# Nanobody design against a Sphingomonas FkbM methyltransferase domain

The target is a methyltransferase FkbM domain-containing protein from Sphingomonas, and the sequence used may be just one domain of it. The site spans short stretches of helix with their neighbouring loops and strands, and the binder is a 114-residue nanobody (VHH).

Target sequence: MLSQGADPATFHISENGDAQIRIETIDAFCAENGIERIDFLKIDTEGHDLEVLKGAVAMLDAGRVVAVQVEAGMNPENTFHIPFEALKAFLEDHGYRLFGFYDQVTEWPTKQPHLRRANPMFVSHEIFSKAR

Starting nanobody: QVQLVESGGGLVQAGGSLRLSCAASGSTIAFFNMGWYRQAPGKQRELVAAISSGGSTDYADSVKGRFTLSRDNAKNTVYLQMNSLKPEDTAVYYCNVFGNREYWGQGTQVTVSS

Predicted complex (target, then binder):
Amino acid sequence: MLSQGADPATFHISENGDAQIRIETIDAFCAENGIERIDFLKIDTEGHDLEVLKGAVAMLDAGRVVAVQVEAGMNPENTFHIPFEALKAFLEDHGYRLFGFYDQVTEWPTKQPHLRRANPMFVSHEIFSKAR
Amino acid sequence: QVQLVESGGGLVQAGGSLRLSCAASGSTIAFFNMGWYRQAPGKQRELVAAISSGGSTDYADSVKGRFTLSRDNAKNTVYLQMNSLKPEDTAVYYCNVFGNREYWGQGTQVTVSS
Repeated sequence: MLSQGADPATFHISENGDAQIRIETIDAFCAENGIERIDFLKIDTEGHDLEVLKGAVAMLDAGRVVAVQVEAGMNPENTFHIPFEALKAFLEDHGYRLFGFYDQVTEWPTKQPHLRRANPMFVSHEIFSKAR
Repeated sequence: QVQLVESGGGLVQAGGSLRLSCAASGSTIAFFNMGWYRQAPGKQRELVAAISSGGSTDYADSVKGRFTLSRDNAKNTVYLQMNSLKPEDTAVYYCNVFGNREYWGQGTQVTVSS
């Protein structure tokens, strides 16, 4: 009985001729498949990015994800995406630091010039600190 | 967040054995490098044994050949088998995980009587 009322990231695992689709956390998927490192994790779940991150806490805390990119809501009118502040607070608490913003989208519903959405990328502080 | 709980400590005669367990909850330990430390009264905490996520182990010279560290990711637990115990092994033993964040258990007392 995996979570009800939450919709974590969906992983598609298929074999030739027989497709099997499972809903797993990133931590569970990596553990099952012996994946010890993710160089770049892009999360694009249309408003569920924080739930995906919560399913990756072991990988994040262990320093096994080098960089992670999320979709962030950049103003109060965008109730579709997770607010940037929440994503930033979560990732910083798990040892990540903002690297930059990508794929900026303005407030198109009212044709305003301020940001509606951006795709911030965060990098592991511990990995880059050791590279000195 | 990972919570670590040590168990298996106690009083044992010199030459005896104990098996310490470090049970983790809240998150899998599969990706963490993990270690056991000990702290005797009035002394600094010292590394006893470490195990990588891949299962490679390393030991302090003082315990090499007597202690064996292992991990069971399916049970989310690491074990420290301590054989040929000496009075100088008396300490509080702590397990921890390494990474972007560090988590520590509360410790378990090991007392070796002569």

Numbering is sequential along each chain and follows no antibody scheme. On the target, Cys30, Ala31, Ala58, Met59 and Ala62 form a nonpolar patch bordered by Asp27, Asp61 and Arg64, with Asp93 and Ser124 further along. Nothing here is measured in a laboratory: every structure and every effect is a computed prediction. Each candidate makes one or two changes to the best nanobody so far, called the incumbent, and is compared with it.

## 1. Positions 100 and 101

Together, p.Asn100Ile and p.Arg101Lys in CDR3 are predicted to be strongly deleterious. In the starting design, Asn100 hydrogen-bonds to target Ser124 and the Leu60 backbone, while Arg101 forms a salt bridge with target Asp93. Both also make backbone hydrogen bonds with target Asp61.

The candidate cannot be placed reliably on the target. Isoleucine lacks a polar side chain, and lysine keeps the charge with less hydrogen-bonding capacity, so either could be responsible. Neither is retained.

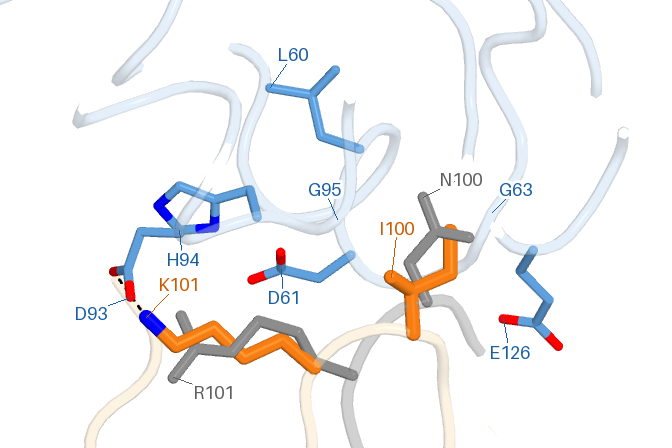
Changes p.Asn100Ile and p.Arg101Lys near target Leu60, Asp61 and Asp93, with old side chains gray, new ones orange and target residues blue. Dashes in these pictures mark polar contacts in a single prediction; some don't hold up in repeat predictions, and the text doesn't count them.

## 2. Position 31

With p.Phe31Arg in CDR1, predicted affinity is much lower. The Phe31 ring lies against target Asp27, Cys30, Ala31, Ala58 and Met59, and its backbone hydrogen-bonds to target Arg64. No dependable binding mode emerges with arginine, whose charge probably suits this largely nonpolar surface poorly. Phe31 stays.

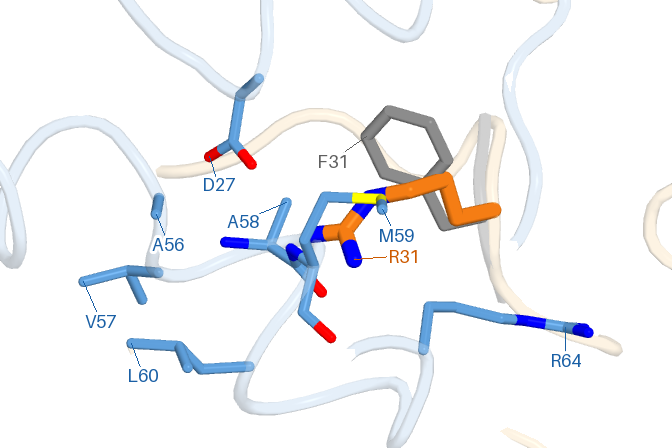
Change p.Phe31Arg, laid onto the incumbent's pose, near target Asp27, Ala58, Met59 and Arg64.

## 3. Position 54

The CDR2 change p.Gly54Leu is predicted to be neutral. Gly54 only grazes target Glu36, whereas leucine rests against it. Elsewhere, binder Asn100 loses contact with target Gly63. A hydrocarbon side chain beside a carboxylate presumably offers little, and the change is not adopted.

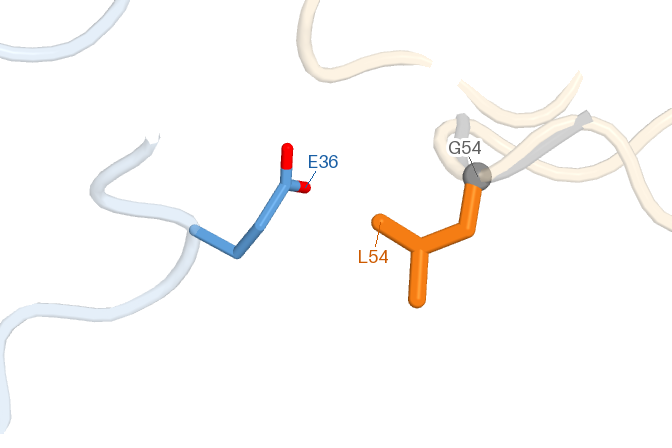
Change p.Gly54Leu beside target Glu36.

## 4. Positions 33 and 54

A candidate carrying p.Asn33Gln in CDR1 and p.Gly54Tyr in CDR2 is predicted to bind far more weakly. Asn33 hydrogen-bonds to target Arg64 in the incumbent, and the candidate has no convincing pose. The longer glutamine may misplace the amide, or tyrosine may be hard to accommodate near target Glu36, even though leucine is tolerated there. Both are discarded.

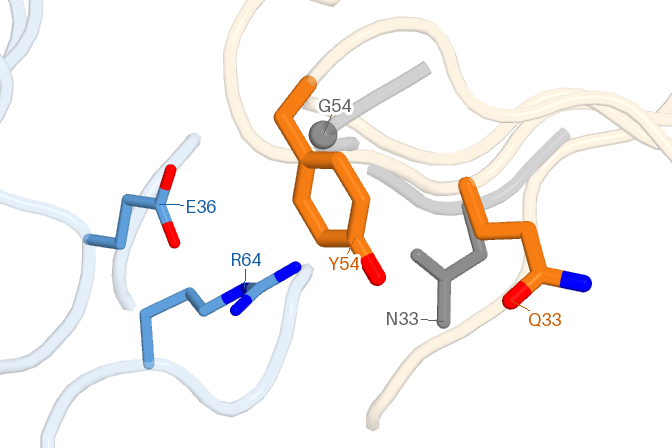
Changes p.Asn33Gln and p.Gly54Tyr with target Glu36 and Arg64.

## 5. Positions 28 and 98

Combining p.Thr28Tyr in CDR1 with p.Phe98Trp in CDR3 is expected to enhance affinity. Thr28 makes only marginal contact with target Ala58, but tyrosine spreads over target Asp27, Ala28, Ala31 and Ala58. Phe98 just brushes target Ala62, while tryptophan reaches target Arg132. Binder Asn100 also gains contact with target Gly95.

Small alanine side chains leave room for a ring to lie flat, which makes Tyr28 a plausible contributor, but the credit cannot be divided. Both changes enter the incumbent.

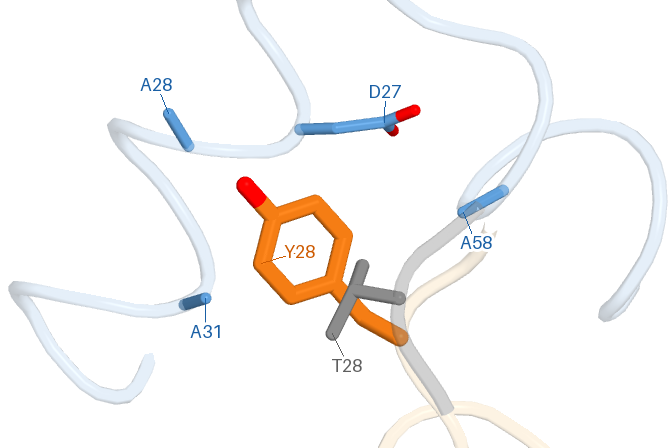
Change p.Thr28Tyr with target Asp27, Ala28, Ala31 and Ala58.

## 6. Position 53

Predicted affinity is higher with p.Ser53Tyr in CDR2. Ser53 hydrogen-bonds to target Arg64 in the starting design but hardly reaches it in the incumbent. Tyrosine both hydrogen-bonds to that arginine and lies against it. The gain probably comes from pairing a hydroxyl group with a broad ring, a good match for arginine. Tyr53 is carried forward.

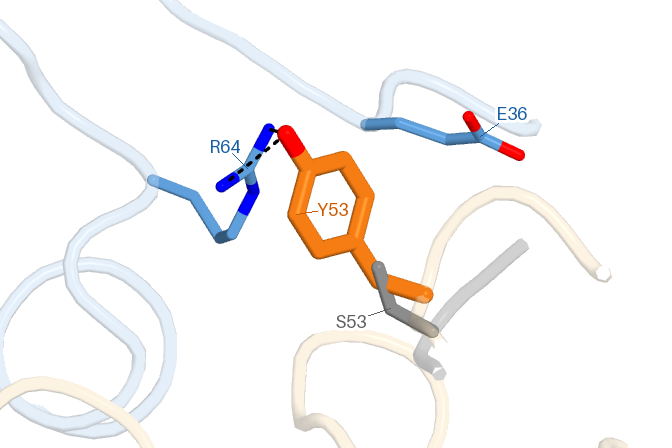
Change p.Ser53Tyr with target Glu36 and Arg64.

## 7. Positions 31 and 103

The pair p.Phe31Met and p.Tyr103Arg is expected to reduce affinity sharply. In the incumbent, Phe31 covers the target's nonpolar patch and touches Arg64, while Tyr103 in CDR3 hydrogen-bonds to target Asp61. The candidate's position on the target is uncertain. Methionine is hydrophobic but lacks a rigid ring, and arginine could in principle pair with an aspartate but differs from tyrosine in shape. The cause is unresolved, and both are dropped.

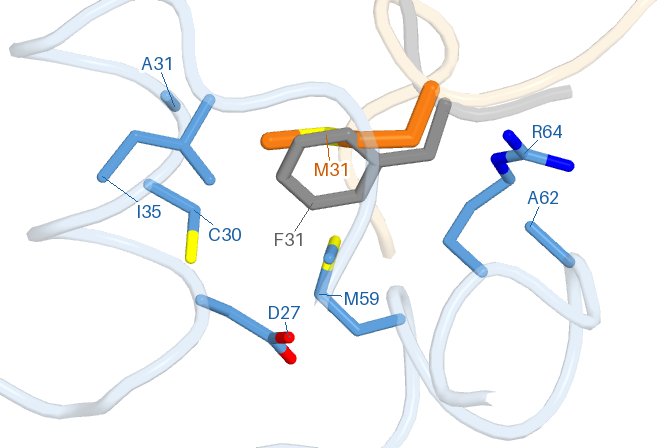
Change p.Phe31Met, laid onto the incumbent's pose, near target Cys30, Ala31, Met59 and Arg64.

## 8. Position 28

The change p.Tyr28Phe is predicted to be deleterious. Phenylalanine meets the same target residues as tyrosine, namely Asp27, Ala28, Ala31 and Ala58, so the contacts do not explain the loss. The missing hydroxyl may matter at this partly polar edge, although no hydrogen bond from it is seen. Tyr28 is kept.

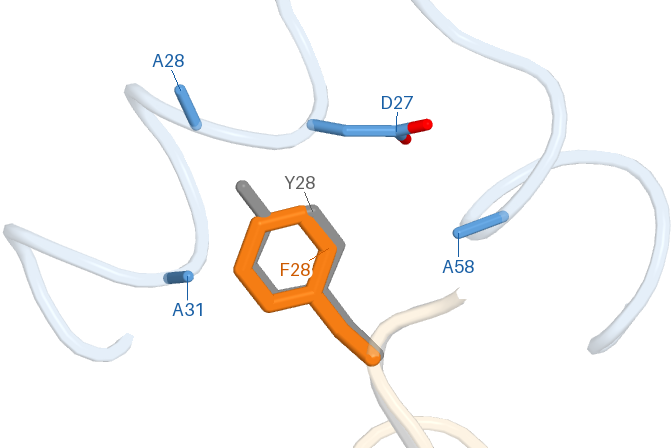
Change p.Tyr28Phe with target Asp27, Ala28, Ala31 and Ala58.

## 9. Positions 31 and 100

With p.Phe31Ile and p.Asn100Arg, the nanobody is predicted to bind much more weakly. These changes remove both the ring over the target's nonpolar patch and the compact amide near target Leu60 and Ser124, and no reliable complex is obtained. Branched isoleucine and long, charged arginine could each disturb the fit. The incumbent stands.

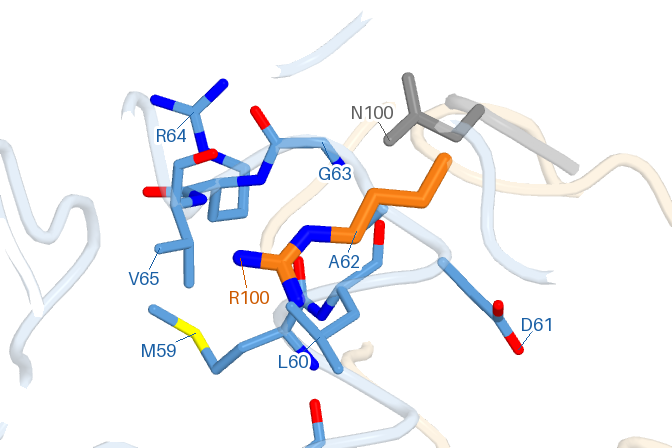
Change p.Asn100Arg, laid onto the incumbent's pose, near target Leu60, Asp61, Gly63 and Arg64.

## 10. Position 32

In CDR1, p.Phe32Met is predicted to be strongly deleterious. Methionine touches target Asp61 and Ala62 just as phenylalanine does, and binder Arg101 gains contact with target His94. These contacts do not account for so large a loss. The ring may fill the space better or help hold the loop in shape, and Phe32 remains.

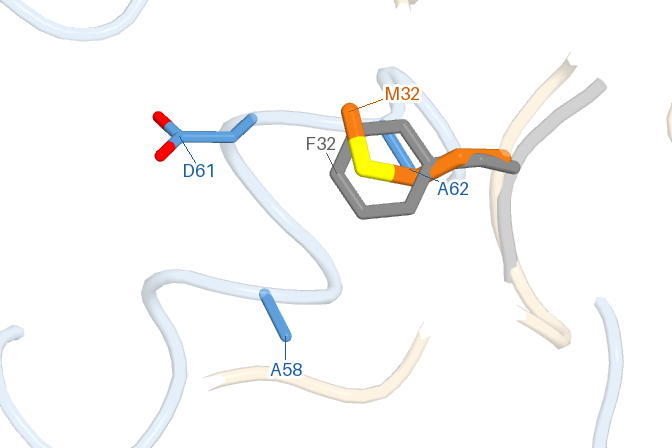
Change p.Phe32Met with target Ala58, Asp61 and Ala62.

## 11. Position 31

On its own, p.Phe31Leu gives far lower predicted affinity. The incumbent's ring spans target Cys30, Ala31, Ala58 and Met59, whereas the leucine candidate finds no well-defined pose. Since leucine is also nonpolar, the patch appears to need the size and flat shape of phenylalanine as well as its hydrophobicity. The change is rejected.

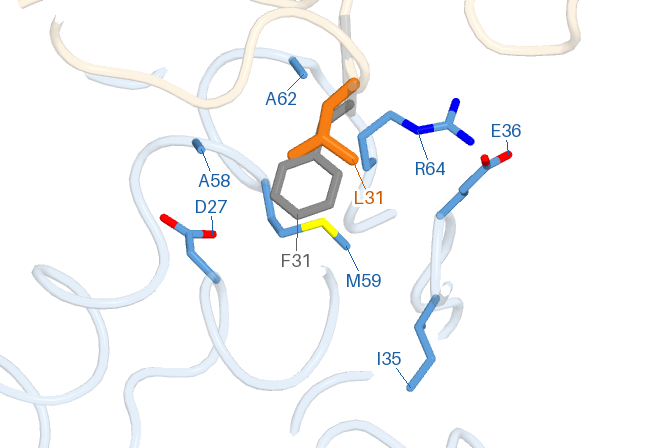
Change p.Phe31Leu near target Asp27, Ala58, Met59 and Arg64.

## 12. Position 100

Tested alone, p.Asn100Arg is expected to reduce affinity greatly. Arginine keeps the hydrogen bonds to target Ser124 and the Asp61 backbone, and newly reaches target Tyr96 and the His125 backbone. However, it gives up the hydrogen bond to the target Leu60 backbone and the contact with Glu126. The new contacts evidently do not compensate, which suggests that a short amide fits this spot better. Asn100 is retained.

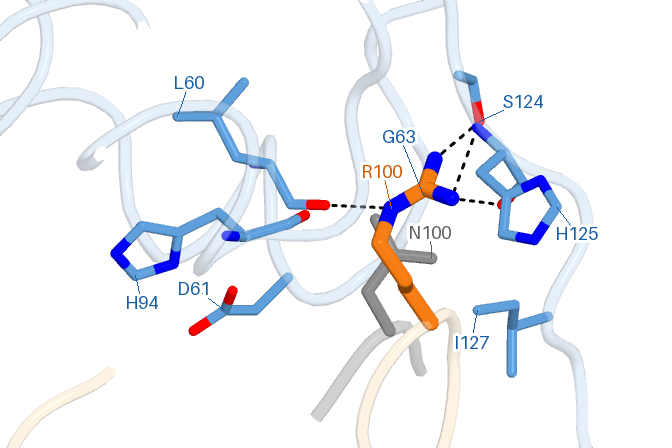
Change p.Asn100Arg with target Leu60, Asp61, Ser124 and His125.

## 13. Position 103

The p.Tyr103His candidate is predicted to bind more weakly. Tyr103 hydrogen-bonds to target Asp61, which the shorter histidine scarcely touches. Binder Arg101 also loses its hydrogen bond to the target Asp93 backbone. Tyrosine's reach therefore seems useful, and it may steady neighbouring CDR3 contacts. Tyr103 stays.

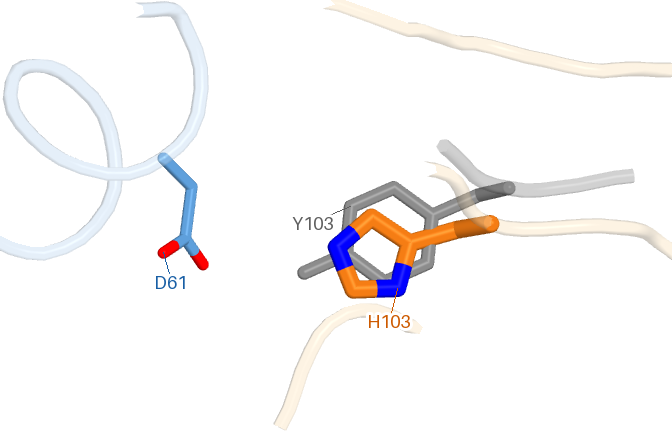
Change p.Tyr103His beside target Asp61.

## 14. Position 31

Revisited in the present incumbent, p.Phe31Arg is predicted to be strongly deleterious. This time the complex can be modelled. Arginine hydrogen-bonds to the backbones of target Cys30 and Ile35 and touches Glu36, while staying in contact with Met59 and Arg64. It no longer covers target Asp27, Ala31 or Ala58, and binder Tyr28 loses target Ala31 too. The added hydrogen bonds apparently cannot replace the ring's packing, so the change is set aside.

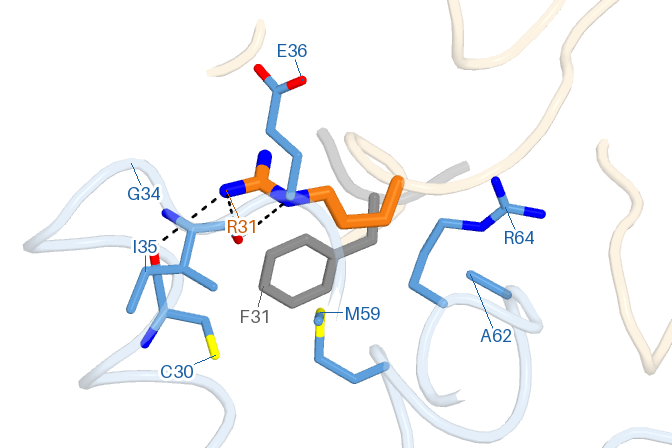
Change p.Phe31Arg with target Cys30, Ile35, Glu36, Met59 and Arg64.

## 15. Positions 31 and 98

Predicted affinity is far lower with p.Phe31Tyr and p.Trp98Arg together, and the binding mode is unresolved. Tyrosine preserves the ring but may push a hydroxyl into the target's nonpolar patch. Trp98 has no persistent target contact in the incumbent, though replacing it could alter the shape of CDR3. Neither change can be singled out, and neither is kept.

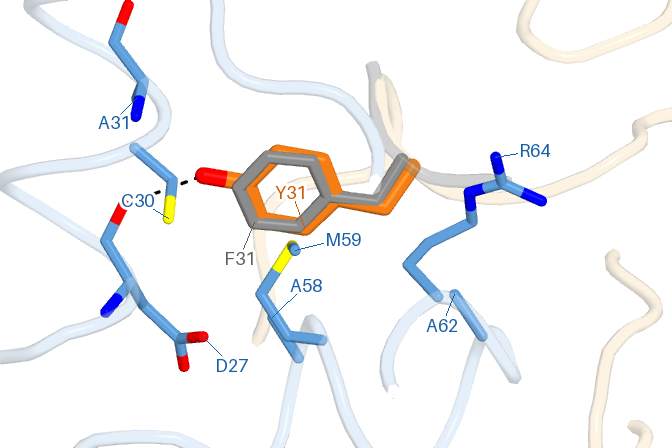
Change p.Phe31Tyr near target Cys30, Ala31, Ala58 and Met59.

## 16. Position 30

The CDR1 change p.Ala30Arg is predicted to be beneficial. The binder's alanine makes no lasting contact, whereas arginine lies against target Ala31 and hydrogen-bonds to its backbone. The long side chain probably helps by reaching an exposed carbonyl near the helix end while Phe31 stays on the patch. This candidate becomes the incumbent.

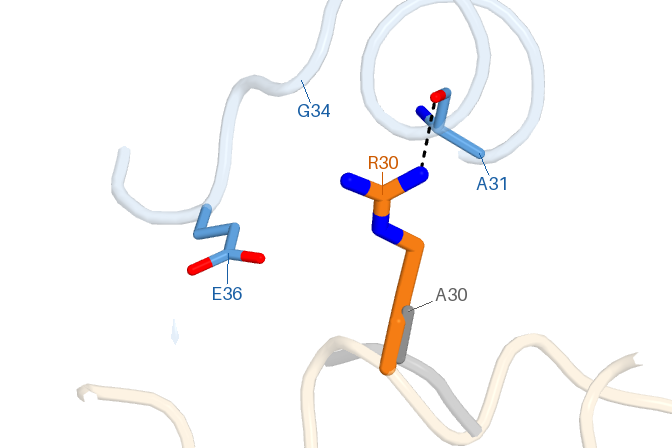
Change p.Ala30Arg with target Ala31, Gly34 and Glu36.

## The resulting design

The best design overall carries p.Thr28Tyr, p.Ala30Arg, p.Ser53Tyr and p.Phe98Trp. It is predicted to bind much more tightly than the starting nanobody, although confidence in its modelled interface is only moderate.

Final nanobody: QVQLVESGGGLVQAGGSLRLSCAASGSYIRFFNMGWYRQAPGKQRELVAAISYGGSTDYADSVKGRFTLSRDNAKNTVYLQMNSLKPEDTAVYYCNVWGNREYWGQGTQVTVSS

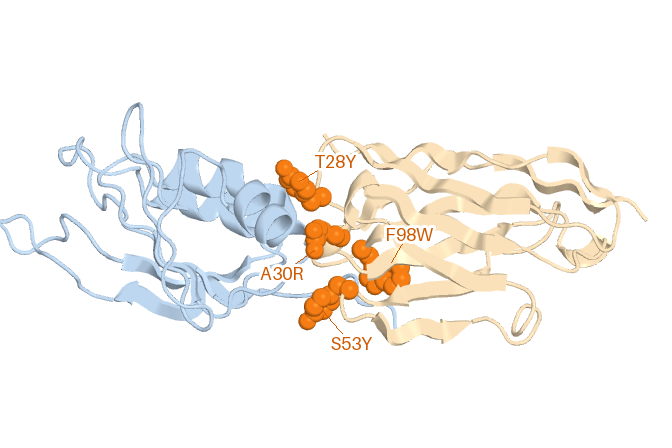
The whole final complex, with the target pale blue, the binder pale orange and side chains that differ from the start as orange spheres.

## What the target favors

The predictions favor an aromatic CDR1 on the target's alanine-rich helices. Binder Phe31 covers the nonpolar patch, and every candidate replacing it fares much worse, though only leucine and arginine are tested alone. Phe32 is preferred to methionine over target Asp61 and Ala62, and Tyr28 to phenylalanine at the patch's edge.

Around this core, the predictions favor polar groups of suitable reach: binder Arg30 at the target Ala31 backbone, Tyr53 against target Arg64 and Tyr103 at target Asp61. In CDR3, compact Asn100 hydrogen-bonds to target Ser124 and nearby backbone, while Arg101 forms salt bridges with target Asp61 and Asp93 in the final model. The separate contributions of Arg101, Asn33 and Trp98 remain untested.

The changes to avoid are those that remove the rings at binder positions 31 and 32, put a long, charged side chain at 100, or replace the tyrosines at 28 and 103. Extra contacts alone, as with leucine at 54 or arginine at 31, do not ensure higher predicted affinity.